The target is copper resistance protein C from Alphaproteobacteria, possibly a single domain of it.

Target sequence: MMTRFMYLALAAALGTAVATSALAHSSKETTSPPDGSTVAQSPDAIVMTFDAPMRITLIQVTGQDGTDYPVTRTDNMAPSKTFQAVPAALPDGSYTVNWRGLAEDGHAMDGSFTFSVGN

Starting nanobody, numbered sequentially along its chain: QVQLVETGGGLVQAGGSLRLSCVASGGTFKTIWMGWFRQAPGKERDFVAGIQLSGGSTYYQDSVKGRFTISRDNAKNTVYLQMNSLKPEDTAVYYCKAKLRDLRSSGGIDRVWGRGTLVTVSS

Modelled complex:
Amino acid sequence: MMTRFMYLALAAALGTAVATSALAHSSKETTSPPDGSTVAQSPDAIVMTFDAPMRITLIQVTGQDGTDYPVTRTDNMAPSKTFQAVPAALPDGSYTVNWRGLAEDGHAMDGSFTFSVGN
Amino acid sequence: QVQLVETGGGLVQAGGSLRLSCVASGGTFKTIWMGWFRQAPGKERDFVAGIQLSGGSTYYQDSVKGRFTISRDNAKNTVYLQMNSLKPEDTAVYYCKAKLRDLRSSGGIDRVWGRGTLVTVSS
Repeated sequence: MMTRFMYLALAAALGTAVATSALAHSSKETTSPPDGSTVAQSPDAIVMTFDAPMRITLIQVTGQDGTDYPVTRTDNMAPSKTFQAVPAALPDGSYTVNWRGLAEDGHAMDGSFTFSVGN
Repeated sequence: QVQLVETGGGLVQAGGSLRLSCVASGGTFKTIWMGWFRQAPGKERDFVAGIQLSGGSTYYQDSVKGRFTISRDNAKNTVYLQMNSLKPEDTAVYYCKAKLRDLRSSGGIDRVWGRGTLVTVSS
């Protein structure tokens, strides 16, 4: 119930409410595509924003049948609050983005978010 | 090293049911995705069903939708495939596949296959 209303509220763009609280990891992040969202077509970029600089050491896009979709990194492996990468063309379907990184203090961190392509 | 062990295969009459299990064990890891593939005699290995462990979304090949259900028990690192209304064309060796992260290294994502379990559906 809650999750469905959250998706609808995001589409309506009127309120808040929609911390896509499906993210299980300790670091707050925002993403594009937004976590749990549906986009009309393959995104031009995957973007993750962190509360503190993060050095992303791994990013992987997995389709719903387990297919790996490559991403082209546009960072220089430098720590940054904002990470961006260019995914391959994604057919309609559901995707999970999995990442791993190093926080400023050297701790390894990981996380994931999901999105769907198409109607 | 992580291993996948499938169980639950066997011989069943058309219209019957079987439940397959796949247990991931060996090492310290976080499972990202698990799924089932099948290979009939003389054919390539084909996708059957998958589950994203983040968010829990599931996906099925069209020929099995409504008949097969994938589910998971994260505490046991196990996925199940409930196969109902079985048809002779479902006869195949069923393989479990997992994608996972080794939590003790900075390595990438490992992709692991099970040894398979035979399902035979007689008419």

The structures and binding changes described here are computational predictions, not experimental observations.

## Design 1: W33Y and Q52E

Together, W33Y in CDR1 and Q52E in CDR2 are predicted to diminish binding sharply relative to the template, meaning the best design so far. The nanobody's W33 lies against target T62, D65 and G66 and hydrogen-bonds to the Q64 backbone, while its Q52 bonds to T96 and the backbone of T62 and G63. The variant has no reliable pose. Tyrosine offers less surface and glutamate lacks an amide donor, so either could be responsible.

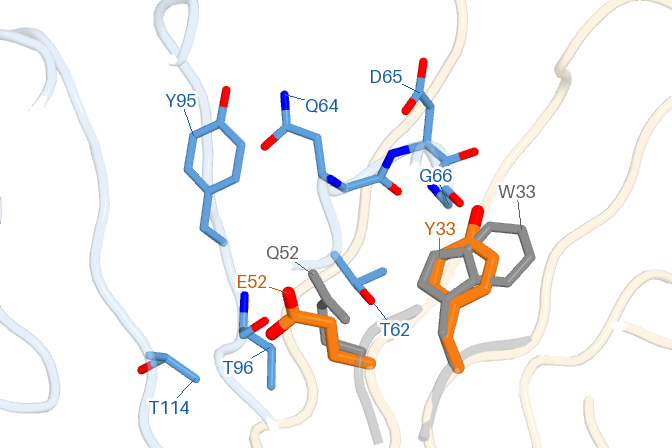
W33Y and Q52E laid onto the template's pose near target T62, Q64, D65, G66 and T96, with old side chains gray, new ones orange and target residues blue. The close-ups each come from a single predicted structure, whose polar contacts are dashed; only those that persist from model to model count as bonds in the text.

## Design 2: S54G and G108I

The pair S54G and G108I underperforms in silico. In the template, S54 of CDR2 hydrogen-bonds to target S112, and G108 of CDR3 only grazes target L58. One change adds flexibility and the other bulk, but without a dependable pose their effects cannot be separated.

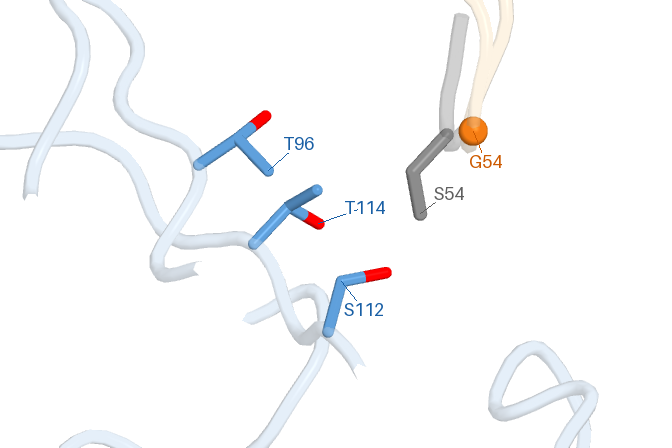
S54G laid onto the template's pose beside target T96, S112 and T114.

## Design 3: Y59F

With Y59F, predicted affinity is lower. This CDR2 tyrosine rests on the target's loop residues Q64 and D65. Phenylalanine keeps the ring, yet the complex becomes uncertain, hinting that the hydroxyl suits this polar loop, although the template shows no hydrogen bond from it.

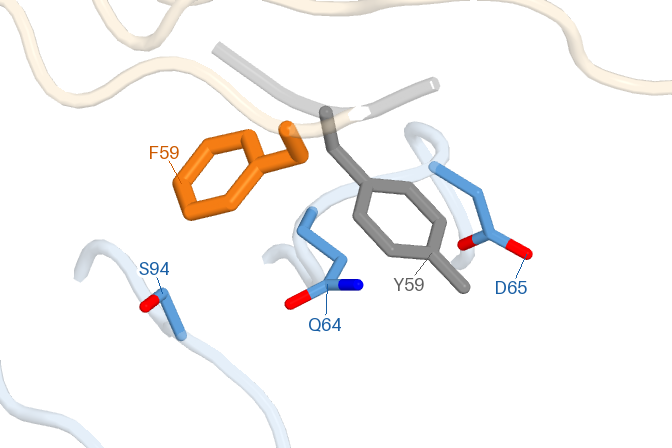
Y59F beside target Q64, D65 and S94.

## Design 4: I32L

I32L in CDR1 is predicted to diminish binding. The isoleucine packs against target N98, whereas the leucine variant cannot be placed with confidence. The two residues are isomers, so shape probably matters more here than hydrophobicity alone.

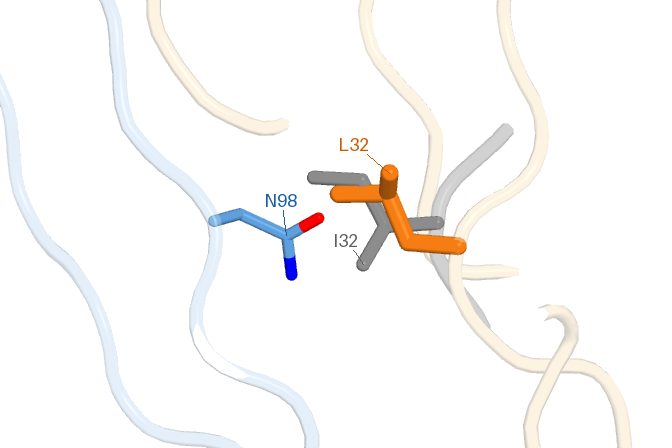
I32L next to target N98.

## Design 5: I109V

Shortening a CDR3 side chain with I109V gives lower predicted affinity. I109 covers L58 and Q60 on a target strand. The variant's pose is unresolved, but valine, one carbon smaller, may fill that space less well.

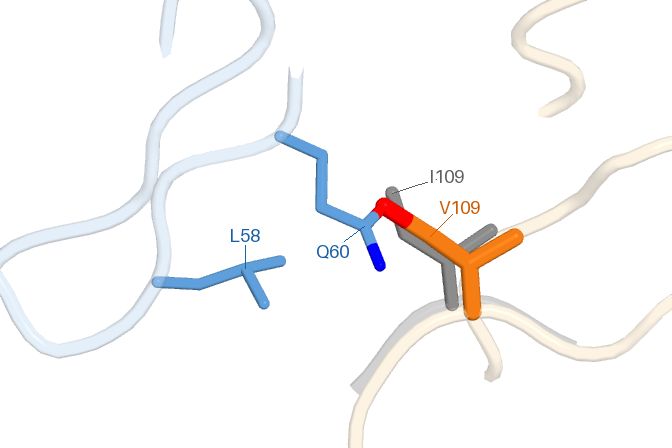
I109V facing target L58 and Q60.

## Design 6: S54A

S54A is predicted to boost binding and becomes the template. The serine's hydrogen bond to target S112 gives way to light contact with T96, S112 and T114. Elsewhere, the nanobody's K99 gains packing and a backbone hydrogen bond with target G66, while its R111 loses a bond to target Q60. The serine's bond evidently is dispensable, perhaps because it scarcely repays the cost of taking a hydroxyl out of water.

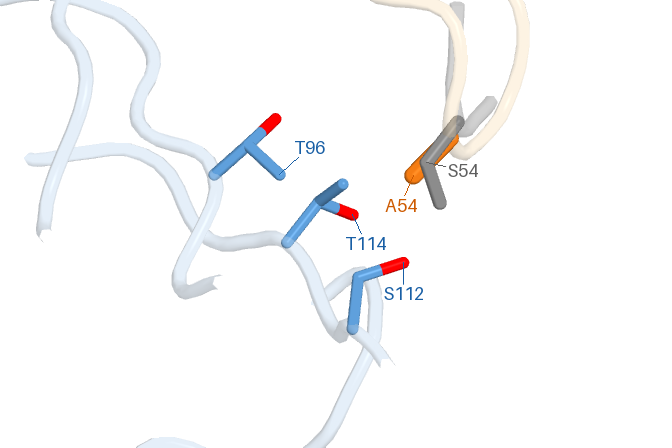
S54A beside target T96, S112 and T114.

## Design 7: I32V

The I32V design underperforms badly in silico and yields no trustworthy pose. Valine keeps isoleucine's branching near the backbone but may be too short to preserve the packing on target N98.

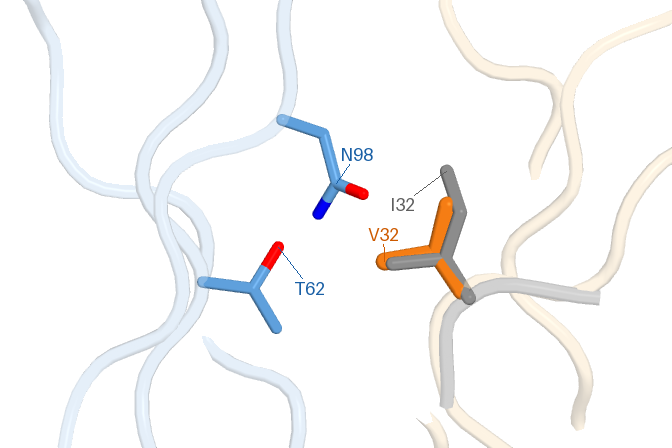
I32V near target T62 and N98.

## Design 8: Y59S

Predicted affinity is much lower with Y59S, and the binding mode is uncertain. Serine has a hydroxyl but neither the reach nor the flat face that tyrosine presents to target Q64 and D65. The loss exceeds that for phenylalanine, on the earlier template, suggesting that the ring does much of the work.

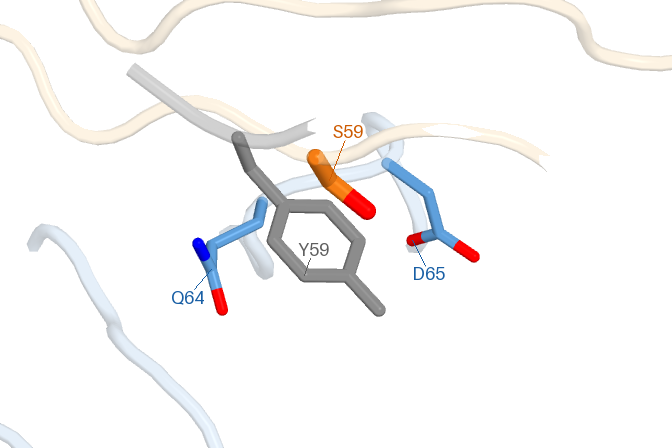
Y59S facing target Q64 and D65.

## Design 9: S106L

S106L in CDR3 outperforms the template in silico and is carried forward. Serine only brushes target R100, whereas leucine packs against both R100 and L102. Arginine's charged tip sits on a hydrocarbon stem, which together with L102 plausibly gives the new side chain a nonpolar patch to cover.

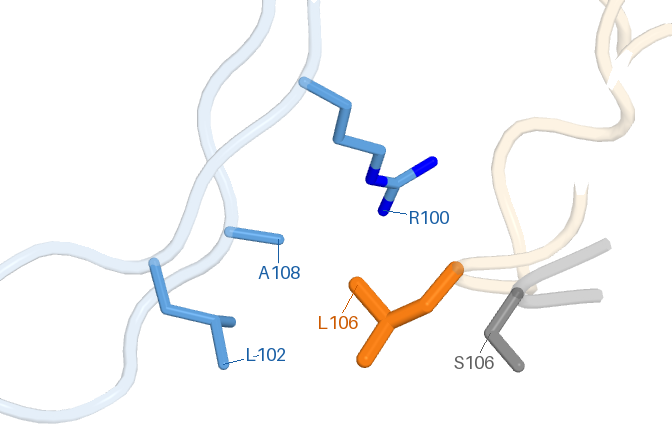
S106L with target R100, L102 and A108.

## Design 10: Y59D

Y59D is predicted to diminish binding severely, with no well-defined complex. As with serine, the ring that lies on target Q64 and D65 is gone. Aspartate may also be repelled by D65, though the serine result shows that a large loss needs no added charge.

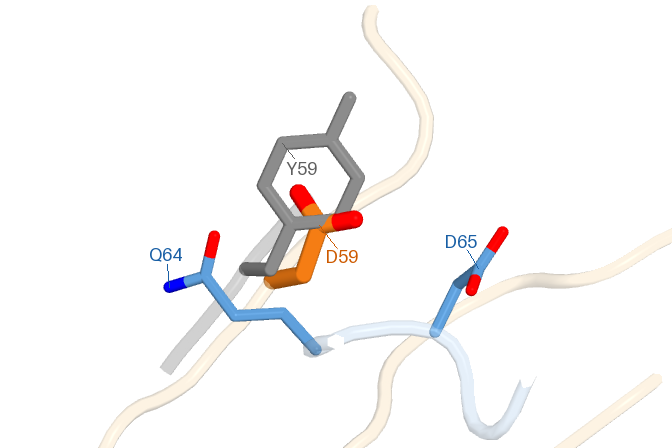
Y59D facing target Q64 and D65.

## Design 11: I32L on the newer template

With S54A and S106L in place, I32L again gives lower predicted affinity. Leucine still packs on target N98, but the nanobody's W33 loses its hydrogen bond to the target's Q64 backbone, and its K99 loses both contacts with target G66. The different branching may displace these residues, so keeping a local contact does not guarantee keeping the interface around it.

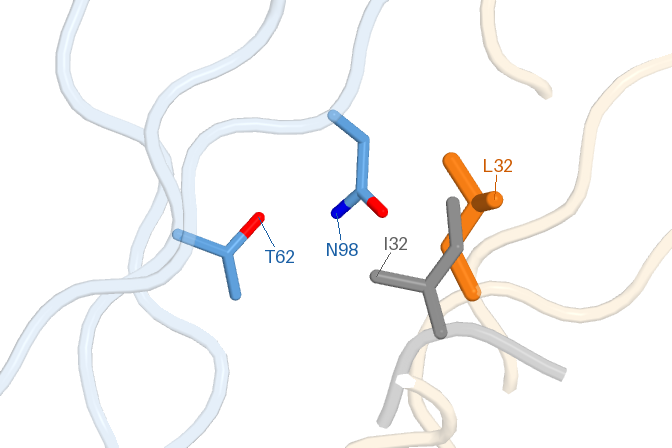
I32L near target T62 and N98.

## Design 12: G108P

G108P underperforms in silico. Glycine and proline both make only marginal contact with target L58, so the contacts do not explain the loss. Proline may restrict the CDR3 backbone unfavorably.

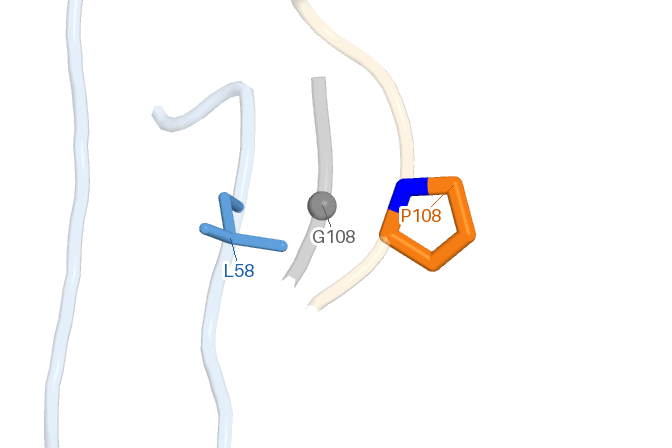
G108P near target L58.

## Design 13: R101N

R101N in CDR3 leaves predicted affinity about the same, and the template stays. The nanobody's R101 forms a salt bridge with target D110 in the starting design, but in the current template it lies against target R100, bringing two positive charges together. Asparagine keeps that packing and adds a hydrogen bond to R100. The nanobody's D102 backbone also bonds to R100, and its R111 regains the bond to target Q60. These polar gains bring no clear benefit, possibly because they replace bonds to water.

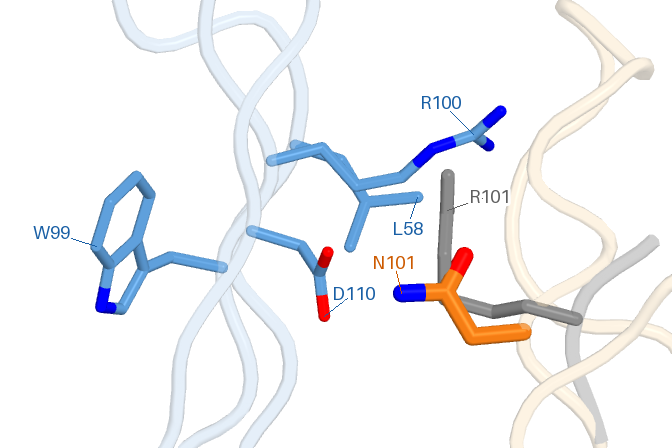
R101N among target L58, W99, R100 and D110.

## Design 14: R101L and G108R

Combining R101L with G108R is predicted to boost binding greatly, and both changes enter the template. L101 removes the like-charge pairing and packs on target L58, R100 and D110. R108, like the glycine before it, hardly reaches target L58. The nanobody's L106 also gains contact with target T57, and its R111 bonds to target Q60.

The contacts point toward the leucine's packing, since removing the charge with asparagine makes little difference. Neither change is tested alone, however, so the credit belongs to the pair.

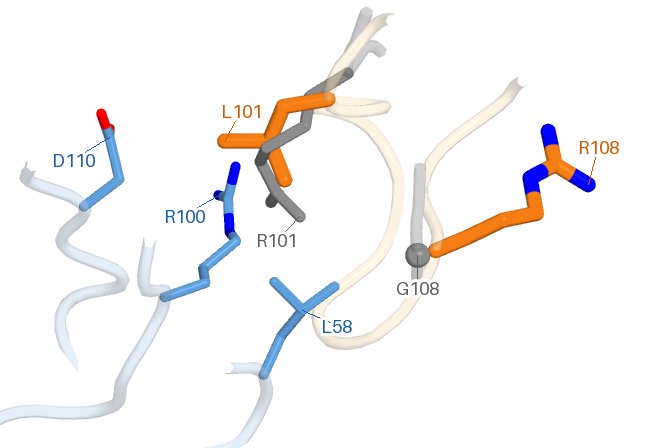
R101L and G108R with target L58, R100 and D110.

## Design 15: W33P

With W33P, predicted affinity is far lower and no convincing pose emerges. Proline cannot reproduce tryptophan's broad contact with target T62, D65 and G66 or donate its hydrogen bond to the Q64 backbone. It may also distort the nanobody's own backbone.

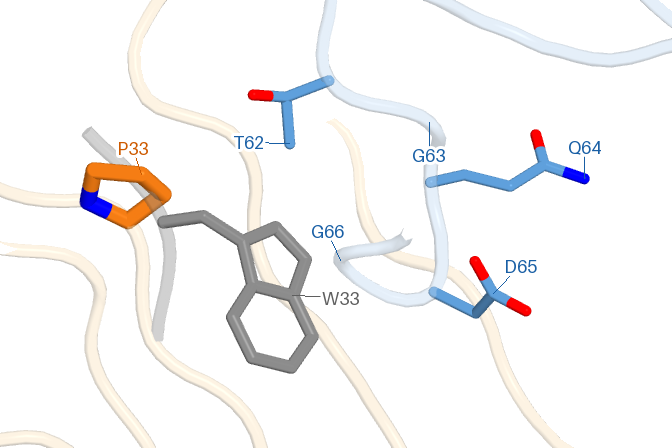
W33P laid onto the template's pose beside target residues T62 to G66.

## Design 16: G107T

G107T in CDR3 performs on a par with the template in silico and is not retained. Glycine skims target T57 and L58, while threonine packs on T57. The added contact seems too modest to matter, or is offset by lost flexibility.

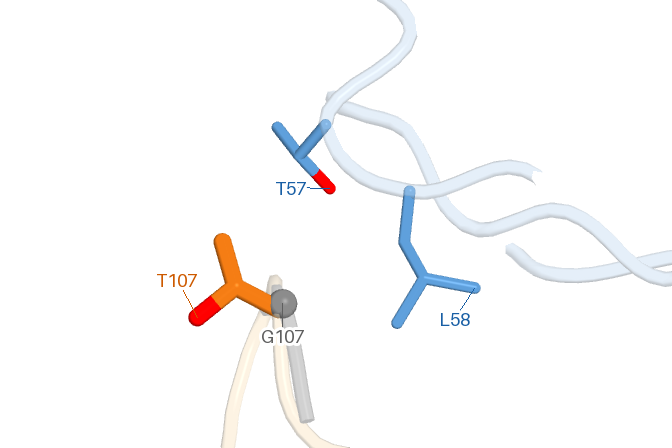
G107T beside target T57 and L58.

## What the predictions favor

The best design overall is design 14, which carries S54A, R101L, S106L and G108R. Its predicted affinity is far higher than that of the starting nanobody, and its interface is modelled with confidence.

Final sequence: QVQLVETGGGLVQAGGSLRLSCVASGGTFKTIWMGWFRQAPGKERDFVAGIQLAGGSTYYQDSVKGRFTISRDNAKNTVYLQMNSLKPEDTAVYYCKAKLLDLRSLGRIDRVWGRGTLVTVSS

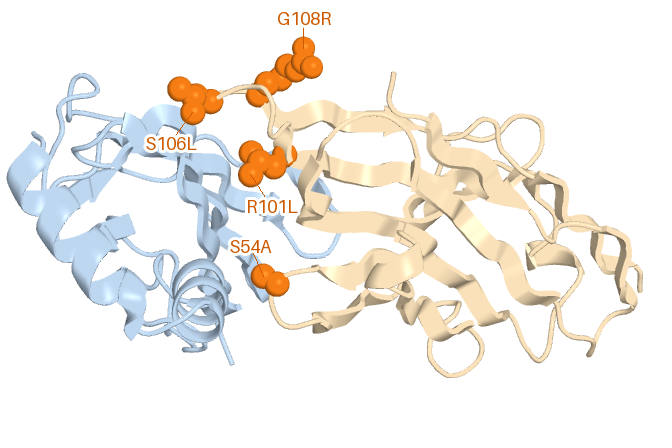
The final complex, with the target pale blue, the nanobody pale orange and side chains that differ from the start as orange spheres.

Around the target's T62 to G66 segment, the predictions favor large aromatics with polar groups, W33 and Y59, accompanied by framework F47 and the hydrogen-bonding amide of Q52. On the target's strands they favor closely fitted aliphatic side chains: I32 on N98, I109 on L58 and Q60, and L106 on T57, R100 and L102. The nanobody's L101, supported only together with R108, covers target L58, R100 and D110, and alanine is preferred to serine at nanobody position 54.

Positive side chains meet the target's acids, with K99 and R111 pairing with D68 and K30 with D110, though these three are never varied. The changes to avoid in the nanobody are smaller residues at 33, 59 or 109, leucine or valine at 32, and proline at 108. Against this target, added nonpolar packing in the right place appears more rewarding than added hydrogen bonds.